The target was the bacterial acyl-coenzyme A thioesterase THEM4, possibly a single domain of it: MNKKFHKNCFVCGKHSKNGLKLNFILHNNNTLSGEFKISKDYQGYDGILHGGIITAILDSSMIHLFYMKDGIELKTAKLNMRFIKPVPVEEPITIKAVACSDIRHFYKAKSRIICCDTIFAEAEGYFRK

The starting nanobody, numbered sequentially along its chain, was: QVQLAETGGGLVQPGGARTLSCAASESVGDEYILGWYRQAPGKPRELVAEILNEDITYYGDSLKGRFTISRDNAANTVNLQMNNLAPEDTALYYCNALFRRRGVDSDYWGQGTQVTVSS

The predicted pose of the binder on its target:
Amino acid sequence: MNKKFHKNCFVCGKHSKNGLKLNFILHNNNTLSGEFKISKDYQGYDGILHGGIITAILDSSMIHLFYMKDGIELKTAKLNMRFIKPVPVEEPITIKAVACSDIRHFYKAKSRIICCDTIFAEAEGYFRK
Amino acid sequence: QVQLAETGGGLVQPGGARTLSCAASESVGDEYILGWYRQAPGKPRELVAEILNEDITYYGDSLKGRFTISRDNAANTVNLQMNNLAPEDTALYYCNALFRRRGVDSDYWGQGTQVTVSS
Repeated sequence: MNKKFHKNCFVCGKHSKNGLKLNFILHNNNTLSGEFKISKDYQGYDGILHGGIITAILDSSMIHLFYMKDGIELKTAKLNMRFIKPVPVEEPITIKAVACSDIRHFYKAKSRIICCDTIFAEAEGYFRK
Repeated sequence: QVQLAETGGGLVQPGGARTLSCAASESVGDEYILGWYRQAPGKPRELVAEILNEDITYYGDSLKGRFTISRDNAANTVNLQMNNLAPEDTALYYCNALFRRRGVDSDYWGQGTQVTVSS
């Protein structure tokens, strides 16, 4: 893994002072996941993870998916978000991302936040080199 | 099946602007990419710009932001706005459509339209 890849990133960077420092794992079936407990310091309403932070986490998971899967560094072109249930802070959550398609210079993936075996948020992302 | 017809080529002075248009013979309603490529004499065909059916764009590295791709789904057209043209932009410009249906990619090319930038 390129040790400079996203090292200062707000979501995953080890060198981001106030960042989330999330670490994702790529599985053999080309899916990516991570299990986290997000501090209340990132809440919007009391006890509820800020929607912007949810978006950053899901975007990062899809970027990492393609980087870890294919070794490519992509830029986000479009994100479609669905906020289904309020995501709790201070509770275990699971992020799962899967690649959907790639054609020429365009890549598509989906990612979800799962809590209590239920989908709380999901994103559909479009990426390009 | 899909036929592509380019228009808008011709002679242009350096620094000038020109819009190329490509009309498709039928609607492409599934996953698809529309684009423009160009080929100068003695050189390989190179990517100019592509646009996905979600209006996400990709540009060839050499264009320096001078070109803009857009589409009009109602008219079944894809357009290339070219600004600040230089002699090195002289080429035959091709419209391209790639669409995927049930995992099968179909790739279509137009005949090309010549753009000539006077030196």

All structures and binding effects described here came from computational prediction, and none was measured.

## Variant 1: positions 33, 50, 56 and 98

The binder received Ile33→Val + Glu50→Gly + Ile56→Leu + Leu98→Gln. Ile33 and Leu98 had rested against the target's Ile103 and Arg104, Glu50 had formed a salt bridge with Arg104, and Ile56 had touched Ala77, Lys78, Phe106 and Tyr126. The combination was predicted to be very harmful, and no reliable binding arrangement emerged. Losing a charge pair while disturbing hydrophobic packing was a plausible cause, though no single replacement could be blamed.

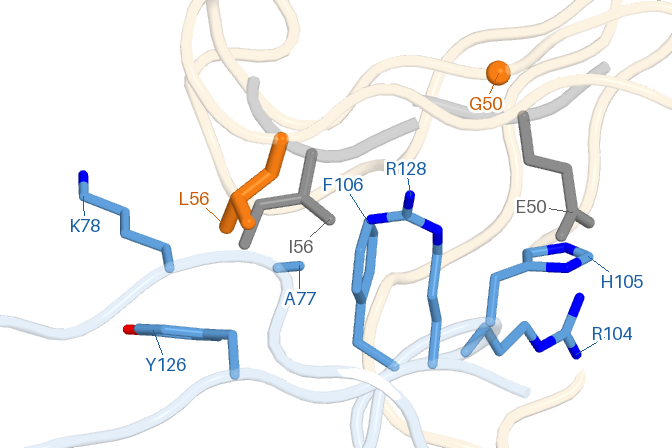
Ile56→Leu and Glu50→Gly near the target's Lys78, Arg104 and Phe106, with old side chains gray, new ones orange and target residues blue. These views use one predicted model apiece and draw its polar contacts as dashes; the description keeps to bonds found in a majority of the models.

## Variant 2: position 52

Leu52→Tyr changed a CDR2 residue that had touched only the target's Phe106. This was predicted to be helpful, and the variant became the parent sequence. Tyrosine kept that contact and also reached Ile103 and Tyr126, so its broad ring probably covered more of this hydrophobic surface.

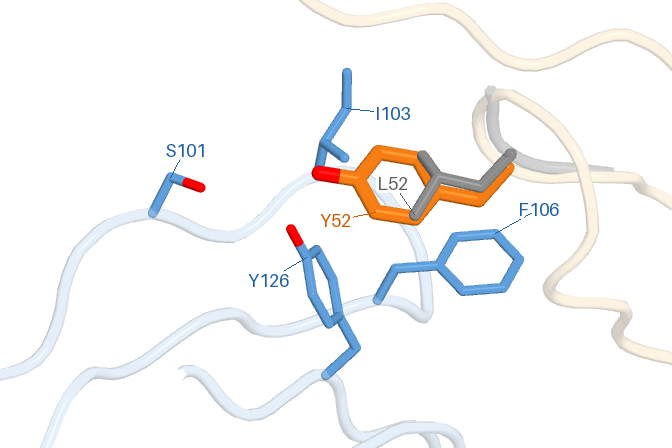
Leu52→Tyr beside the target's Ile103, Phe106 and Tyr126.

## Variant 3: positions 50, 55, 98 and 100

Next came Glu50→His + Asp55→Tyr + Leu98→Trp + Arg100→Val. Glu50 and Asp55 had paired with the target's Arg104 and Lys78, respectively. Leu98 and Arg100 had contacted Ile103, with Arg100 also hydrogen-bonding to the Asp102 backbone. The set was predicted to be severely harmful and gave no dependable complex. It removed acidic partners of basic target residues, and the bulky tryptophan may have added crowding.

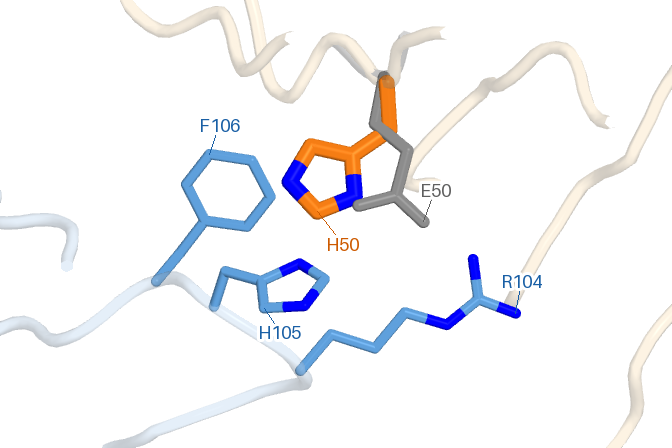
Glu50→His, laid onto the parent's pose, near the target's Arg104, His105 and Phe106.

## Variant 4: position 100

Arg100→Ser shortened the CDR3 side chain that had bonded to the target's Asp102 backbone and leaned on Ile103. It was predicted to be harmful. Serine still touched Ile103 but lost the hydrogen bond, probably for lack of reach. The binder's Glu50 also lost its bond to His105 and Tyr52 its contact with Ile103, which new bonds elsewhere to Arg104 and Lys78 apparently did not offset.

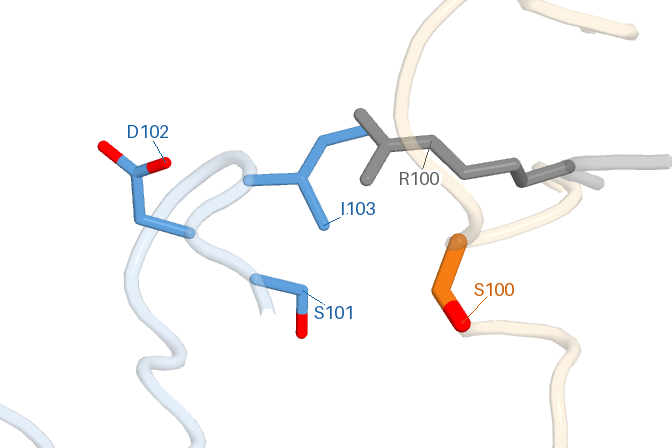
Arg100→Ser beside the target's Ser101, Asp102 and Ile103.

## Variant 5: positions 31, 56, 57 and 100

This variant carried Glu31→Arg + Ile56→Ala + Thr57→Ser + Arg100→Glu. Glu31 had hydrogen-bonded to the target's Ser101, Thr57 through its backbone to Arg128, and Arg100 to Asp102, while Ile56 had sat against Ala77 and Phe106. Together they were predicted to be highly harmful, with no credible placement of the binder. Glutamate at 100 may have repelled Asp102, and alanine at 56 may have left a gap.

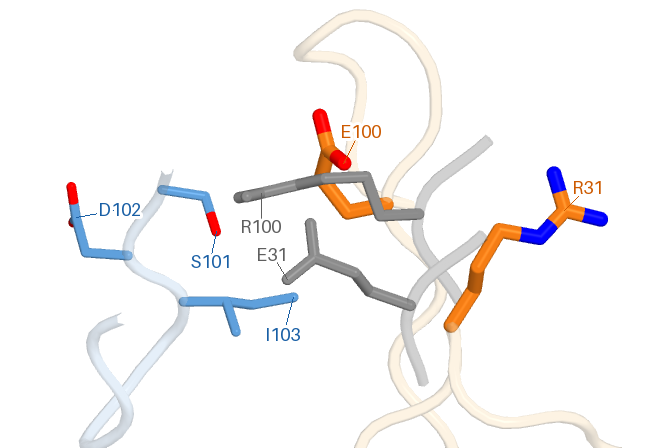
Arg100→Glu and Glu31→Arg, laid onto the parent's pose, near the target's Ser101, Asp102 and Ile103.

## Variant 6: positions 50, 52, 58 and 98

In Glu50→Asp + Tyr52→Asp + Tyr58→Ala + Leu98→Met, the first three replacements shrank residues that had touched the target's Phe106, and the last changed a neighbor of Ile103 and Arg104. The result was predicted to be harmful. Asp50 kept the hydrogen bond to His105 but lost the Arg104 salt bridge, suggesting that it was too short. Asp52 touched only Phe106, whereas Ala58 and Met98 kept their predecessors' partners. The cost of each change remained unresolved.

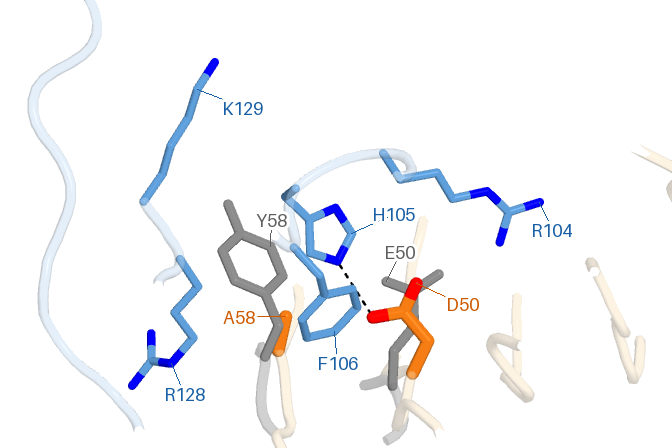
Glu50→Asp and Tyr58→Ala near the target's Arg104, His105, Phe106 and Arg128.

## Variant 7: threonine at 56

Ile56→Thr altered only the CDR2 residue nestled among the target's Ala77, Lys78, Phe106 and Tyr126. That was predicted to be very harmful, leaving no trustworthy bound structure. Threonine is branched like isoleucine, but its hydroxyl was probably ill-suited to these largely nonpolar surroundings.

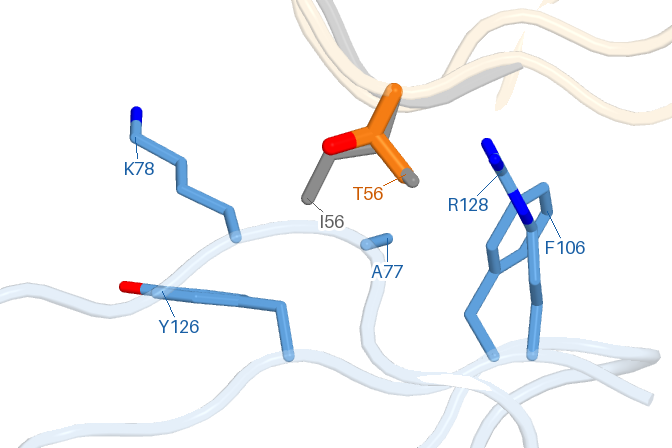
Ile56→Thr, laid onto the parent's pose, among the target's Ala77, Lys78, Phe106 and Tyr126.

## Variant 8: histidine at 56

Ile56→His put a polar ring where isoleucine had met the same target residues. It too was predicted to be severely harmful, and the binder found no convincing position. Both the flat shape and the ring nitrogens, which need hydrogen-bond partners when buried, could have been responsible.

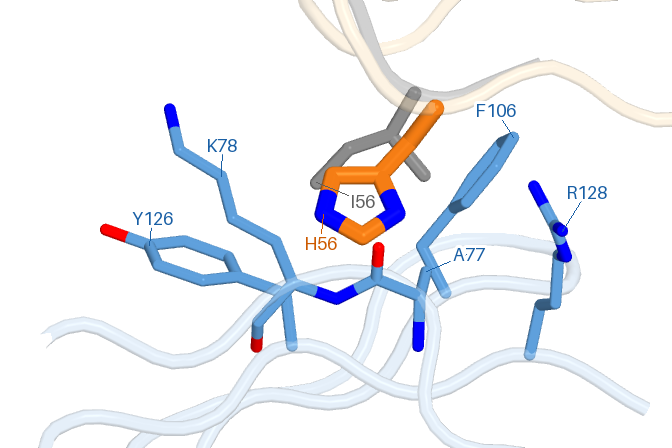
Ile56→His, laid onto the parent's pose, near the target's Ala77, Phe106 and Tyr126.

## Variant 9: phenylalanine at 56

With Ile56→Phe, the side chain against the target's Ala77 and Phe106 became larger but stayed nonpolar. This was predicted to be highly harmful, again without a reliable complex. Hydrophobicity alone was apparently insufficient, and the site probably had no room for a ring.

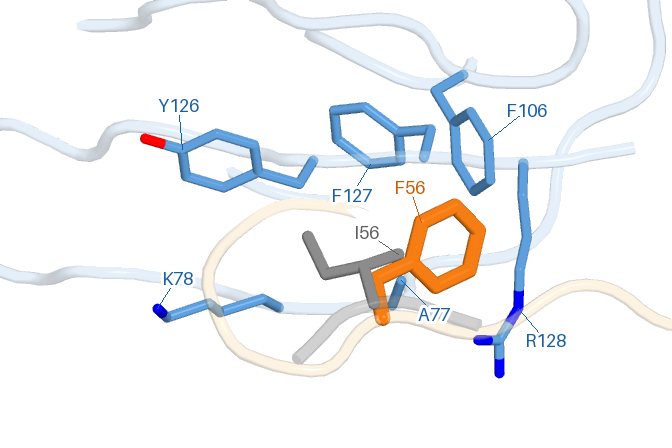
Ile56→Phe, laid onto the parent's pose, near the target's Ala77, Phe106, Tyr126 and Arg128.

## Variant 10: valine at 33

Ile33→Val trimmed a methyl group from the CDR1 residue touching the target's Ile103, Arg104 and Phe106. The replacement was predicted to be helpful and joined Tyr52 in the parent sequence. Valine kept Ile103 and Phe106 but released Arg104, which gained a hydrogen bond from the binder's Tyr37 and packing from Glu50. The binder's Asn53 also gained a backbone bond to Lys78. The smaller side chain may have let its neighbors settle closer, and this replacement alone seemed unlikely to explain variant 1.

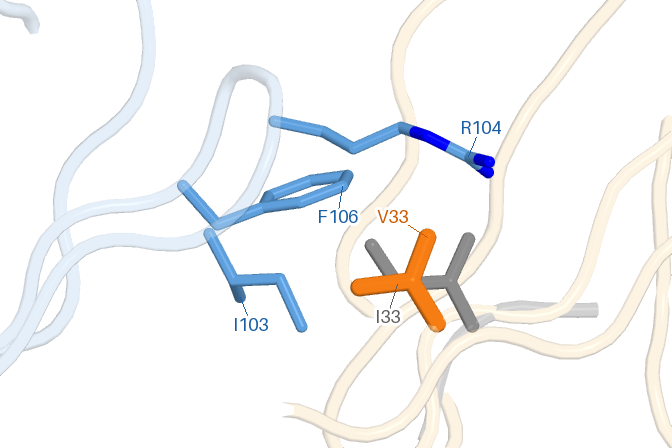
Ile33→Val beside the target's Ile103, Arg104 and Phe106.

## Variant 11: positions 33, 52, 53 and 58

The replacements were Val33→Leu + Tyr52→Phe + Asn53→Thr + Tyr58→Phe. Val33 and both tyrosines had bordered the target's Phe106, and Asn53 had hydrogen-bonded to Lys78. Although chemically conservative, the set was predicted to be very harmful and yielded no dependable arrangement. Leucine may have crowded position 33, or threonine may have disrupted the Lys78 bonds, but the earlier contacts offered no clear explanation.

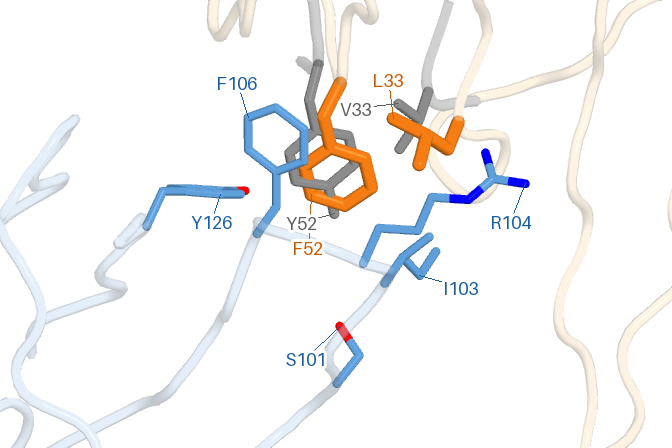
Tyr52→Phe and Val33→Leu near the target's Ile103, Arg104, Phe106 and Tyr126.

## Variant 12: positions 28, 29, 52 and 53

Val28→Ser + Gly29→Ala + Tyr52→Leu + Asn53→Asp changed two CDR1 residues without lasting target contacts, plus Tyr52 on the target's Ile103, Phe106 and Tyr126, and Asn53 on Lys78. This was predicted to be harmless but brought no gain, so the parent sequence stayed. Leu52 lost Ile103, while Asp53 formed a salt bridge with Lys78. The new charge pair may have balanced the reduced packing.

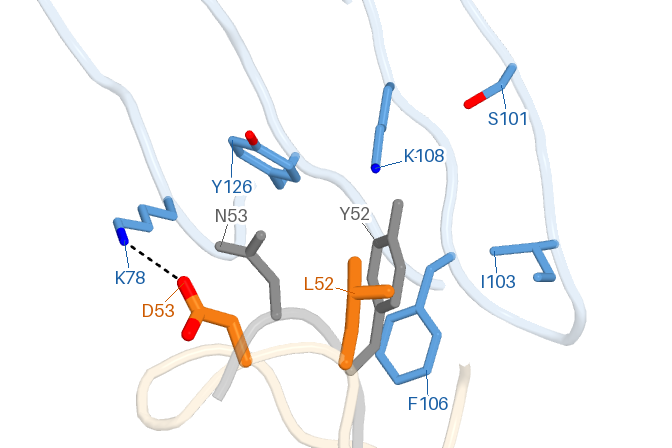
Tyr52→Leu and Asn53→Asp near the target's Lys78, Ile103, Phe106 and Tyr126.

## Variant 13: threonine at 33

Val33→Thr exchanged a methyl for a hydroxyl where valine had touched the target's Ile103 and Phe106. The exchange was predicted to be harmful. Threonine contacted Arg104 and Phe106 but left Ile103, and the binder's Asn53 lost its hold on Lys78 and Tyr126. Since the two side chains are similar in size, polarity was the likely problem.

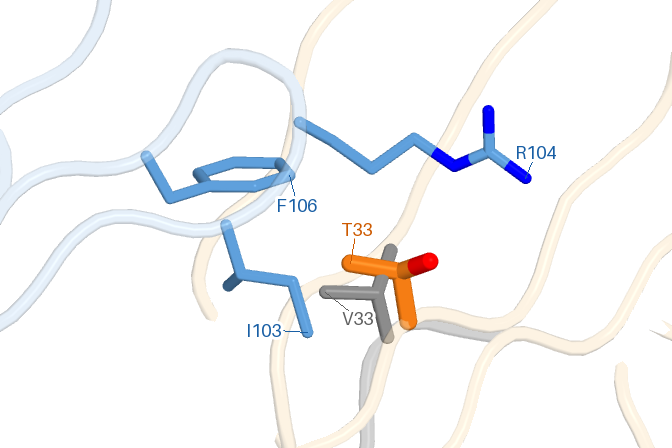
Val33→Thr beside the target's Ile103, Arg104 and Phe106.

## Variant 14: position 107

Asp107→Glu lengthened a CDR3 acid that had paired with the target's Arg104. It was predicted to be harmless, with essentially no change, and the parent sequence kept aspartate. Glutamate formed the same salt bridge, suggesting that either length could reach the arginine from here.

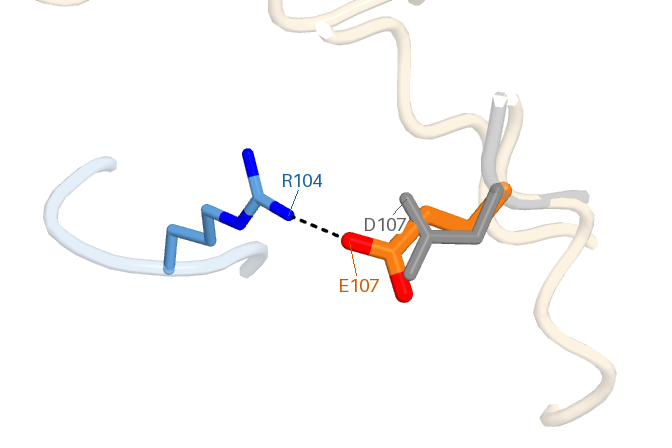
Asp107→Glu beside the target's Arg104.

## Variant 15: positions 50, 58, 98 and 100

Here the binder carried Glu50→Val + Tyr58→Phe + Leu98→Ser + Arg100→Lys. Glu50 had bonded to the target's Arg104 and His105, Tyr58 had touched His105, Phe106 and Lys129, Leu98 had covered Ile103 and Arg104, and Arg100 had formed a salt bridge with Asp102. The combination was predicted to be severely harmful, and no credible complex resulted. Valine could not replace glutamate's polar bonds, and serine offered little nonpolar surface, so either may have contributed.

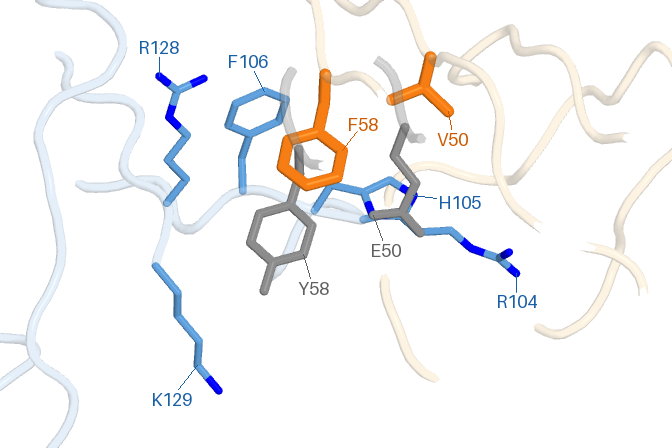
Tyr58→Phe and Glu50→Val near the target's Arg104, His105, Phe106 and Lys129.

## Variant 16: positions 28, 52, 56 and 107

This variant combined Val28→Asp + Tyr52→Glu + Ile56→Val + Asp107→Glu. Val28 had made no stable contact, Tyr52 and Ile56 had both touched the target's Phe106 and Tyr126, and Asp107 had paired with Arg104. The set was predicted to be helpful and was carried forward whole.

Asp28 stayed clear of the target, Glu52 touched only Phe106, Val56 met Ala77, Phe106 and Arg128, and Glu107 kept the salt bridge. The binder's Glu54 gained a salt bridge and a backbone bond to Lys78, and Glu31 bonded to Ser101, though Tyr37 lost its bond to Arg104. Added negative charge may have suited this basic surface, and valine preserved a compact, nonpolar shape at 56. No individual replacement could be credited.

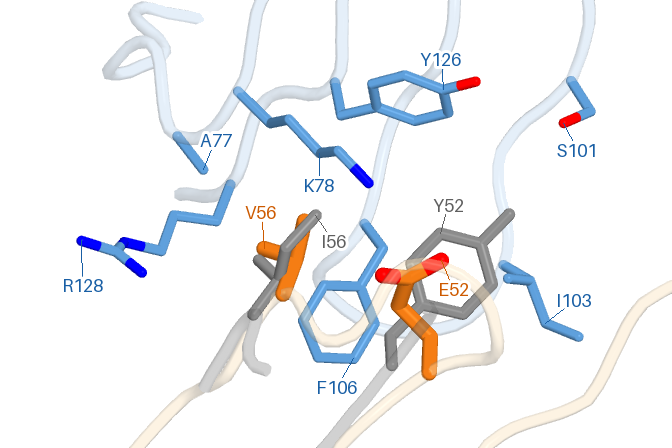
Ile56→Val and Tyr52→Glu near the target's Ala77, Lys78, Phe106, Tyr126 and Arg128.

## The best design and what the predictions favored

Variant 16 was the best overall, differing from the start by Val28→Asp + Ile33→Val + Leu52→Glu + Ile56→Val + Asp107→Glu. It was predicted to bind far better than the starting nanobody, although confidence in its modelled interface was only moderate.

Its sequence was: QVQLAETGGGLVQPGGARTLSCAASESDGDEYVLGWYRQAPGKPRELVAEIENEDVTYYGDSLKGRFTISRDNAANTVNLQMNNLAPEDTALYYCNALFRRRGVDSEYWGQGTQVTVSS

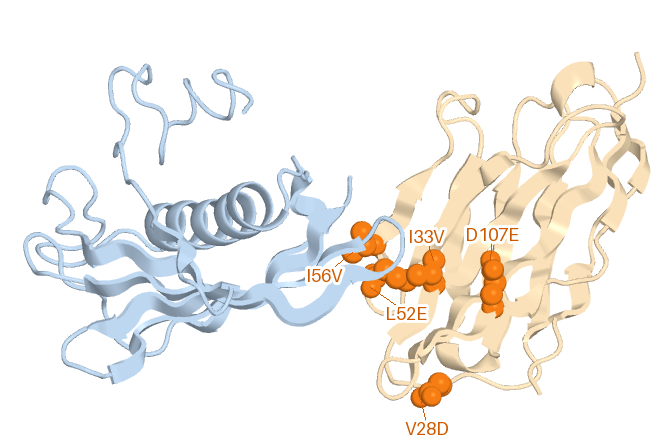
The whole final complex, with the target pale blue, the binder pale orange and side chains that differ from the start as orange spheres.

The predictions favored compact, nonpolar side chains against the target's strand residues Ala77, Ile103 and Phe106. Valine was preferred at binder position 33, and isoleucine or valine suited 56. Position 52 was more permissive: tyrosine helped alone, yet glutamate appeared in the best combination.

Around that patch, the predictions favored acids facing basic target residues: Glu50 and either acid at 107 for the loop residue Arg104, and a CDR2 acid such as Glu54 for Lys78. Arg100 supplied the reach to the target's Asp102. The binder's Glu50, Tyr58 and Leu98 looked worth keeping, since every variant that changed them fared worse, though none was tested alone. The clearest things to avoid were threonine at 33 or 56, rings at 56, and shortening Arg100 to serine.